A tyrosine sits on one of the strands of protein-L-isoaspartate carboxylmethyltransferase from Microbacterium, amid hydrophobic side chains and several glutamates. This site offered a nanobody both oily surface and polar partners. Every structure and binding effect described here was computed, and none was observed experimentally.

The target: MPMPYRSSALLEAWLAEFTTDHALGGLVRVIPQDGTLGEDTGLIVFPLGGGTTSVYIEPVAVGDFRWRIHFEPREQEAVMSSAQVHAMAAELEMSAALCDFIEAKSAEHIAATKTA

The starting nanobody: QVQLVESGGGLVQAGGSLRLSCAASESIFSTYNLGWFRQAPGPEREFVATISHKRNIKYYRNSVKGRFTISRDNAKNTVYLQMNNMKPEDTAVYYCAATFRLFSDDEDDYKYWGQGTQVTVSS

Predicted starting complex, target first:
């Protein structure tokens, strides 16, 4: 029986901690996973560019502290004003900051679990 | 040609179970995320569940969480909705739908729609 490393409840707590210090402009959600394919516990999802691109953040592998940001393909060309592009640049910076934060929390959590 | 076809609707008693199927064309199944919506008489169409085309990531309306399960069979290009512990409020026409957006509960994001299958839950 594999030990769950990063439950959806834990990810929700990390996300709440992150949002205390950072304003998130869009809906950011933890999507619980049932672990049937070796998924850790969940992933973090947000829209990008007014929802024209779906983005999610997930671990590289089970038990890995590293996370990667996935940008799903668009169905159609995105056409944006300069203001919309400026907003998307801020969303990109936030996604990187969130990923860095989650990686740090993951590394700390995994190290604590391994020594216990 | 028809791209999404629902089946498995019918009459079930409260507390019972029913499984819906959505057969999708190969191009839709391999490219789009699939979901289920339902429409009772009068009210707007409401989101039920969705599953991503990669990694089988699932997302549910809160009122069906724990009772309904969405799943995929890649060999048959089919998505299922297993409905357990059914209640009279689950009575509706159930629609399969496809979208490019991940985890969308907004019907306006869904590009392709099936014709619907009637589900009736009797007391």
């Amino acid at each position: 029986m594999p030990m769950p490393y990063r439950s959806s409840a834990l990810l929700e707590a990390w996300l709440a901690e992150f949002t205390t210090d950072h304003a998130l402009g869009g809906l950011v959600r933890v999507i619980p996973q049932d672990g049937t394919l070796g998924e850790d516990t969940g992933l973090i999802v947000f829209p990008l560019g007014g929802g024209t691109t779906s983005v999610y953040i997930e671990p590289v592998a089970v038990g890995d502290f590293r996370w990667r940001i996935h940008f799903e393909p668009r169905e159609q060309e995105a056409v944006m004003s300069s203001a919309q592009v400026h907003a998307m640049a801020a969303e990109l910076e936030m996604s990187a900051a969130l990923c860095d934060f989650i990686e740090a929390k993951s590394a700390e959590h995994i190290a604590a679990t391994k020594t216990a | 040609q028809v791209q999404l076809v629902e089946s498995g609707g019918g009459l079930v008693q409260a507390g019972g179970s029913l499984r819906l199927s959505c057969a999708a064309s190969e191009s839709i199944f391999s490219t789009y995320n699939l979901g289920w919506f339902r429409q009772a008489p009068g009210p707007e169409r409401e989101f039920v569940a969705t599953i991503s085309h990669k990694r089988n990531i699932k997302y549910y309306r809160n009122s069906v969480k724990g009772r309904f399960t969405i799943s995929r069979d890649n060999a048959k290009n089919t998505v299922y909705l297993q409905m357990n512990n059914m209640k009279p409020e689950d009575t509706a026409v159930y629609y399969c739908a496809a979208t490019f957006r991940l985890f969308s509960d907004d019907e306006d994001d869904y590009k392709y729609w099936g014709q619907g299958t009637q589900v009736t839950v009797s007391s």

Numbering runs sequentially along each chain, rather than by an antibody scheme, and mutations are always in the binder. The starting nanobody, which could not be placed reliably on the target, was the first working design.

## Design 1

Y32->M in CDR1, R55->L in CDR2 and F100->L in CDR3 replaced residues with no established contacts. Together they appeared, in the model, to impair binding. The nanobody still lacked a dependable pose, so there were no contacts to explain why.

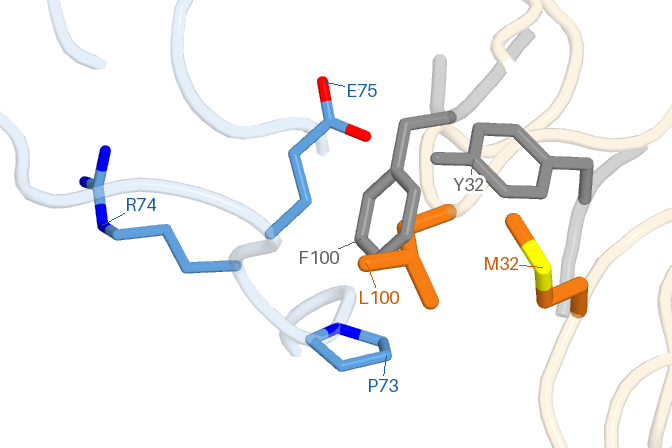
F100->L and Y32->M near target P73, R74 and E75, with old side chains gray, new ones orange and target residues blue. In every panel, a dashed line is a polar contact in that particular model; a bond that most other predictions lack is treated as absent in the text.

## Design 2

Y32->M was paired with L102->K and F103->A in CDR3, again with no known contacts to lose. Predicted binding went down, and the placement remained uncertain. Removing hydrophobic side chains from CDR3 may have left less to bury against the target.

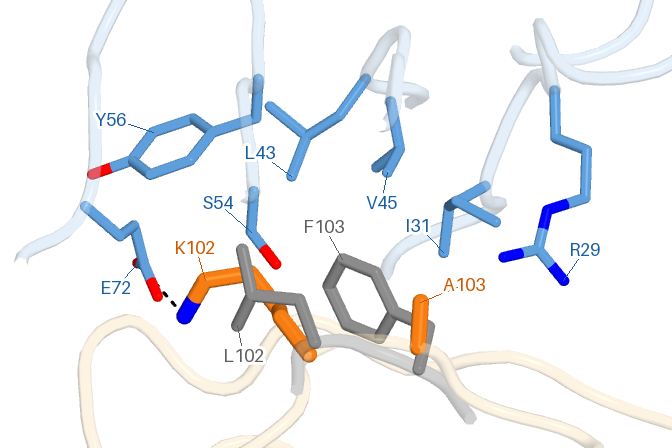
L102->K and F103->A with target I31, L43, V45, Y56 and E72.

## Design 3

F100->L, D109->N and Y110->F all altered CDR3 of the still unplaced nanobody. Predicted binding was much stronger, and this became the working design.

A credible pose emerged, with binder L100 resting against target P73 and E75 and making a backbone hydrogen bond to E75. Binder N109 grazed E75, while F110 made no lasting contact. Shedding a negative charge near a glutamate plausibly helped, as might leucine's fit, though F100->L had not rescued design 1.

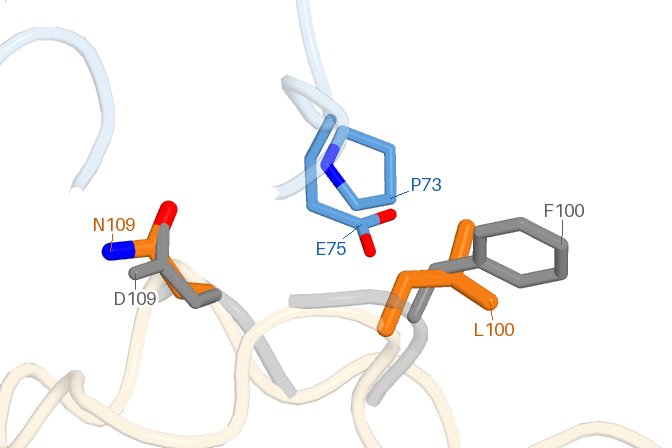
F100->L and D109->N beside target P73 and E75, with the earlier binder overlaid on this design's pose.

## Design 4

The binder was changed by S52->L and N56->D in CDR2, and T99->A in CDR3. S52 had no steady partner, N56 brushed target Q33, and T99 brushed target E75. A large predicted loss of binding followed, and the pose became unreliable. Added bulk or negative charge in CDR2 could have been responsible.

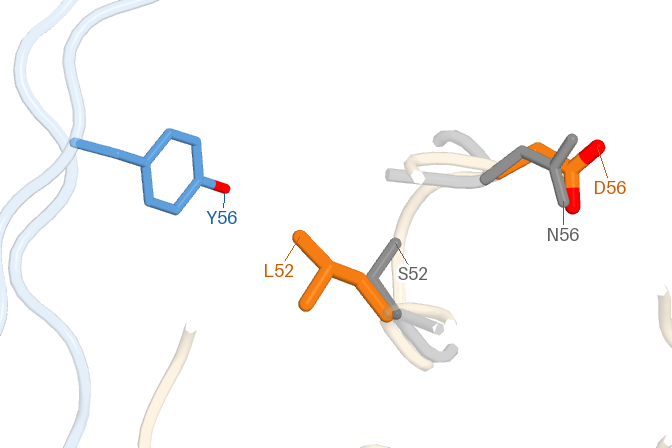
N56->D and S52->L near target Y56.

## Design 5

Next came R101->N and L102->V. Binder R101 lay against target T53 and E72, hydrogen bonding to S54 and the T52 backbone, while L102 made a backbone hydrogen bond to E72. The modelled complex was less stable.

V102 kept its backbone bond. N101 still met E72 and bonded to the P73 backbone, but lost the strand contacts, probably for lack of reach. Binder F103 also lost its backbone bond to target S54.

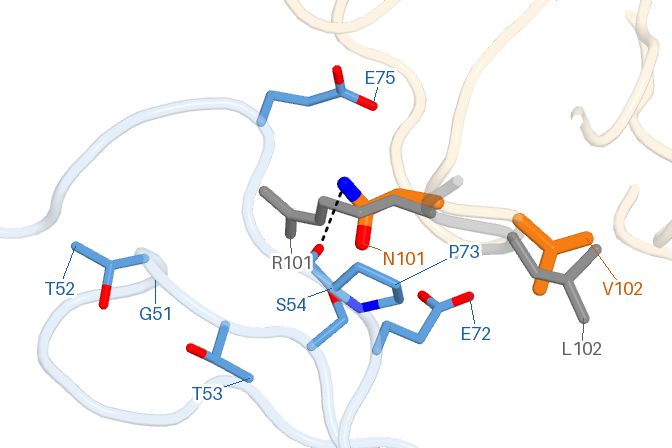
R101->N and L102->V with target T52, T53, S54, E72 and P73.

## Design 6

S52->L and S104->T replaced two serines, neither in regular contact with the target. The pair was predicted to impair binding severely.

Binder L52 just reached target Y56, T104 stayed clear, and the interface shifted. Binder R55 and L102 gained contacts with Y56, and R101 formed a salt bridge with target E72. However, R55 lost its packing against target E58 and its bond to the P59 backbone, and L100 left P73. The larger leucine may have unseated the loops.

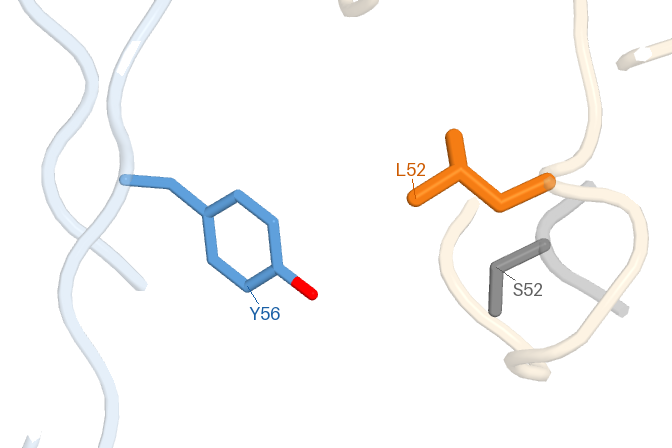
S52->L beside target Y56.

## Design 7

This design combined L102->F, F103->W and N109->L. Binder L102 bonded to target E72 through its backbone, and N109 grazed E75. F103 nestled against target I31, L43, V45, Y56 and E72, with backbone hydrogen bonds to S54 and E72.

Computed binding fell sharply, and no trustworthy pose remained. Larger rings may have overfilled the space, although the loss of polarity at binder position 109 could also have mattered.

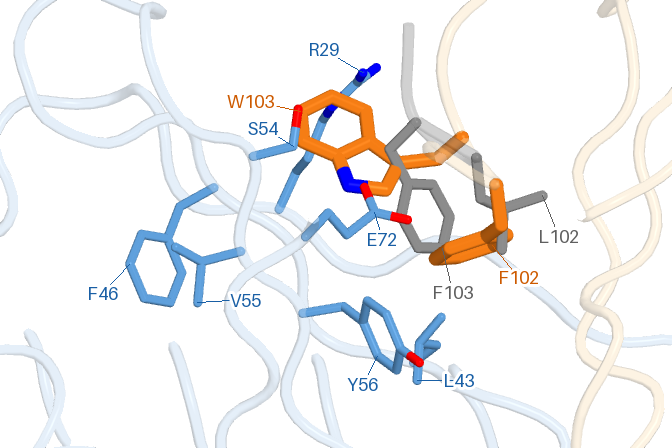
F103->W and L102->F among target R29, L43, S54, Y56 and E72.

## Design 8

N56->D returned, with L100->I and R101->S. Binder N56 had skimmed target Q33, L100 had held P73 and E75, and R101 had reached T52, T53, S54 and E72. Predicted binding was far weaker, and the nanobody could no longer be placed. Serine's short reach and isoleucine's branching near the backbone are both possible causes, as is the added charge.

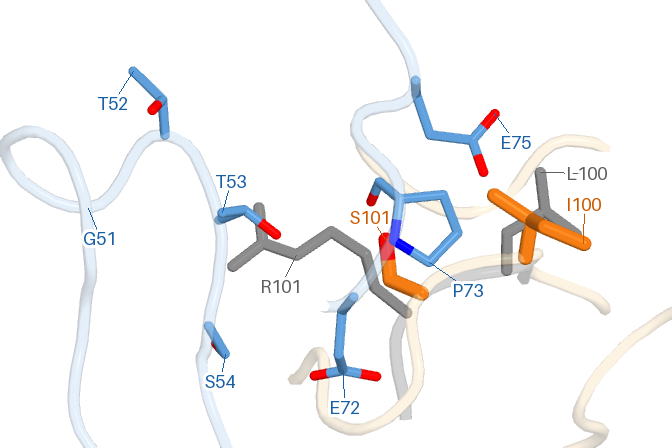
R101->S and L100->I, overlaid on the working design's pose, with target T52, T53, S54, E72, P73 and E75.

## Design 9

The mutations were L34->I in CDR1, and T99->A and K111->R in CDR3. Of the old residues, only T99 touched the target, lightly at E75. Predicted binding improved, and all three were carried forward.

Binder A99 still grazed E75, I34 and R111 had no steady contacts, and R101 gained a backbone hydrogen bond to E75. The benefit may have come indirectly, through the way CDR3 was supported.

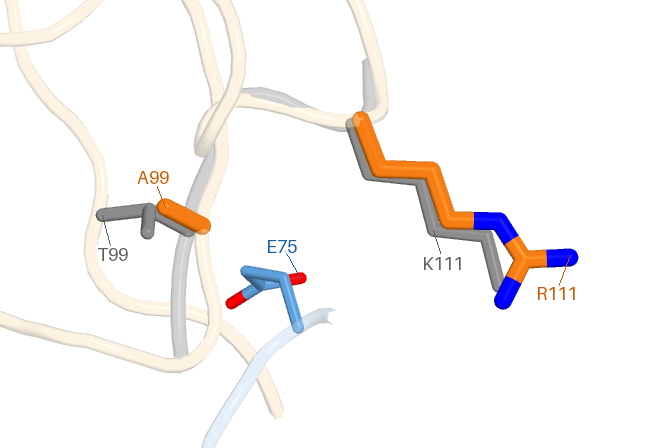
T99->A and K111->R near target E75.

## Design 10

R55->Y, L100->K and N109->H each altered a contact. Binder R55 formed a salt bridge with target E58, L100 lay against P73 and E75, and N109 now leaned on E75. The complex was predicted to be much less stable, with no convincing pose. Lysine might seem a good partner for E75, but it may have been a poor substitute for leucine's compact, nonpolar surface.

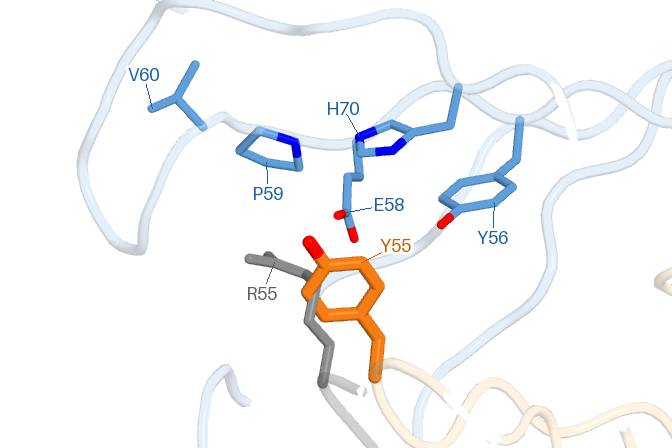
R55->Y near target Y56, E58, P59 and V60.

## Design 11

K58->N, L100->F and F103->S spanned CDR2 and CDR3. Binder K58 made a salt bridge with target D34 and a backbone hydrogen bond to Q33, L100 met P73 and E75, and F103 covered the hydrophobic patch around L43.

The model indicated a major loss of binding, and the pose was lost too. Asparagine cannot form a salt bridge and serine cannot cover that patch, but the three effects could not be separated.

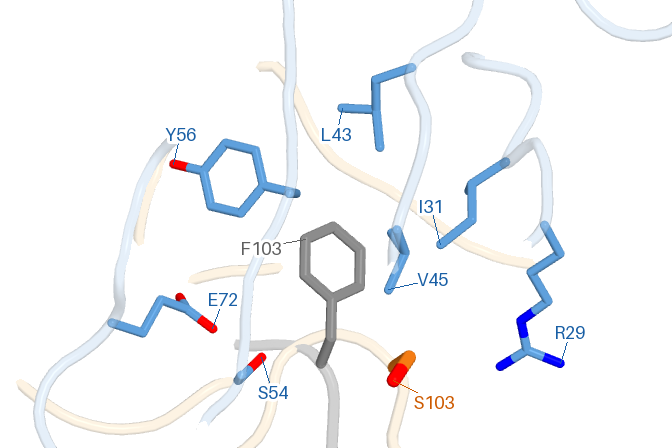
F103->S with target I31, L43, V45, S54, Y56 and E72.

## Design 12

S52->L and N56->D were tried as a pair. Binder S52 still had no steady partner, and N56 only brushed target Q33. Predicted binding dropped steeply, leaving no reliable pose. Every design containing either mutation fared badly, suggesting that this part of CDR2 tolerated bulk or negative charge poorly, though neither was tested alone.

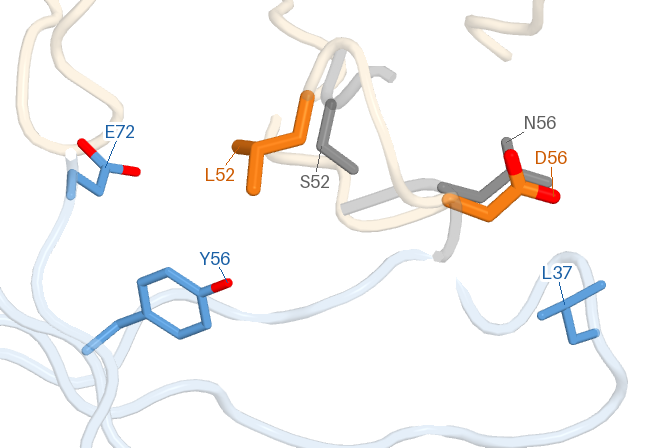
N56->D and S52->L near target L37, Y56 and E72.

## Design 13

S104->T and D105->E slightly enlarged two CDR3 residues that made no persistent target contact. Predicted binding was stronger, and this became the working design. Neither new side chain engaged the target, so the contacts do not explain the gain. The result did make S52->L the likelier problem in design 6.

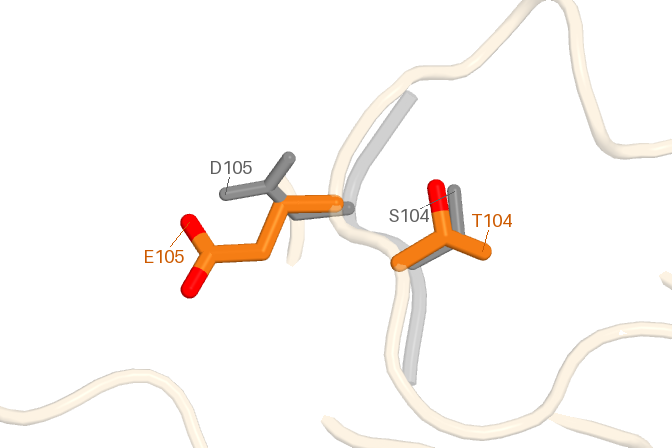
S104->T and D105->E, with no target residue near enough to draw.

## Design 14

The binder received K54->N, R55->G and D108->G. K54 had no steady partner, R55 was paired with target E58, and D108 brushed Q76. The prediction showed essentially no net effect on binding, so the working design stayed.

None of the replacements held a contact. The salt bridge to E58 therefore seemed dispensable, perhaps because water competes for such charges, unless the other mutations offset its loss.

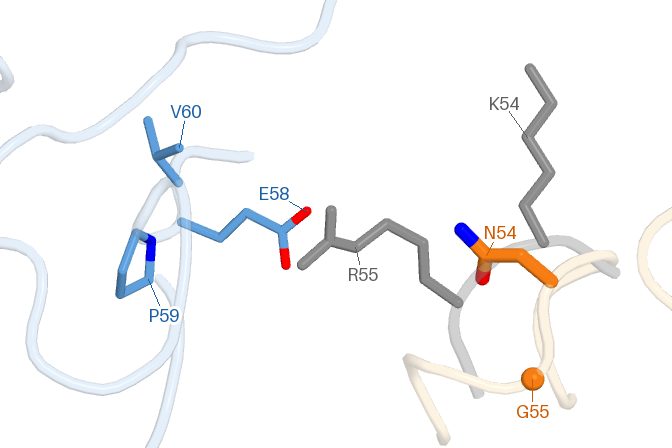
R55->G and K54->N beside target E58, P59 and V60.

## Design 15

N33->A in CDR1 accompanied R101->S and L102->I. Binder N33 grazed target E72, and L102 bonded to it through its backbone. R101 lay against T53 and E72, hydrogen bonding to S54 and the backbone of G51, T52 and T53. The computed complex was less stable.

Binder A33 lost contact, S101 bonded to E72, and I102 kept its backbone bond while adding contact with Y56. As in design 5, the arginine's network vanished along with binder F103's bond to target S54, suggesting that R101 helped hold the loop against the strand.

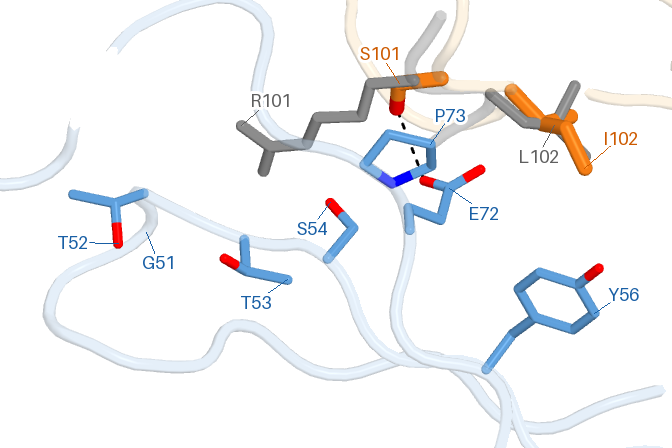
R101->S and L102->I with target G51, T52, T53, S54, Y56 and E72.

## Design 16

F103->M was combined with D108->A and N109->Y. Binder F103 covered target I31, L43, V45 and Y56, with backbone bonds to S54 and E72, while D108 and N109 skimmed Q76 and E75 respectively. The modelled effect was a severe weakening of binding.

Binder M103 kept L43, V45 and Y56 but lost I31 and the backbone bonds. A108 lost contact, and Y109 still grazed E75. Binder Y59 also lost its hydrogen bond to target R29, and R101 let go of T53. A flexible methionine probably located the loop less firmly than a flat ring.

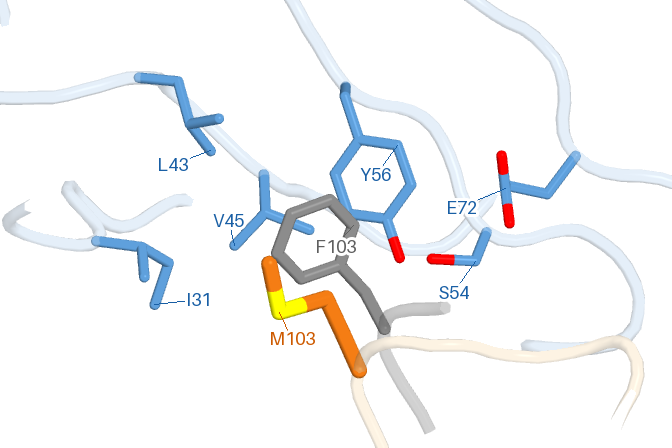
F103->M among target I31, L43, V45, S54, Y56 and E72.

## What the target wants

Design 13 was the best overall, carrying L34->I, T99->A, F100->L, S104->T, D105->E, D109->N, Y110->F and K111->R. Its predicted binding was far better than the start's, with moderate confidence in the interface.

The final nanobody: QVQLVESGGGLVQAGGSLRLSCAASESIFSTYNIGWFRQAPGPEREFVATISHKRNIKYYRNSVKGRFTISRDNAKNTVYLQMNNMKPEDTAVYYCAAALRLFTEDEDNFRYWGQGTQVTVSS

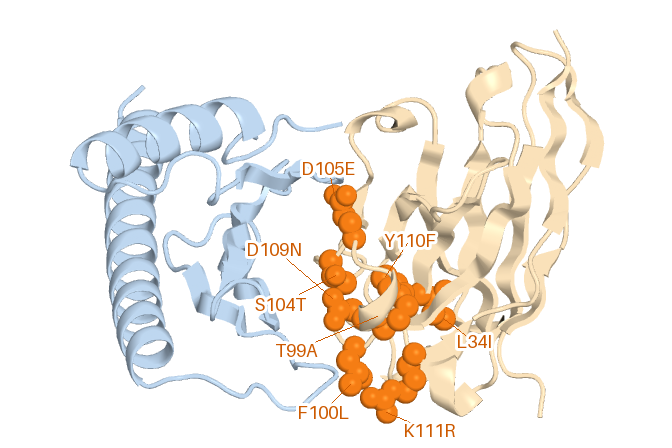
The final complex, with the target pale blue, the binder pale orange and side chains that differ from the start as orange spheres.

The predictions favor an interface built on binder positions 100 to 103. They prefer leucine at 100 against target P73 and E75, a long hydrogen bond donor such as arginine at 101 for G51 through S54, and phenylalanine at 103 on I31, L43, V45 and Y56. Binder L102 contributes through its backbone, which bonds to target E72, as does that of F103. Nearby, neutral N109 accompanied the better designs, and R111 ended up bonded to the target's E75 backbone.

CDR2 supplies the rest: hydrophobic I57 against target L43 and Y56, positive K58 at target Q33 and D34, and aromatic Y59 against target I31, with a hydrogen bond to R29. Binder R55's salt bridge to target E58 looks optional.

Because mutations came in groups, individual preferences remain inferences. Still, the predictions argue against shortening binder R101, replacing L100 or F103, or introducing leucine at 52 or aspartate at 56, and they leave room for conservative changes beside the contact residues.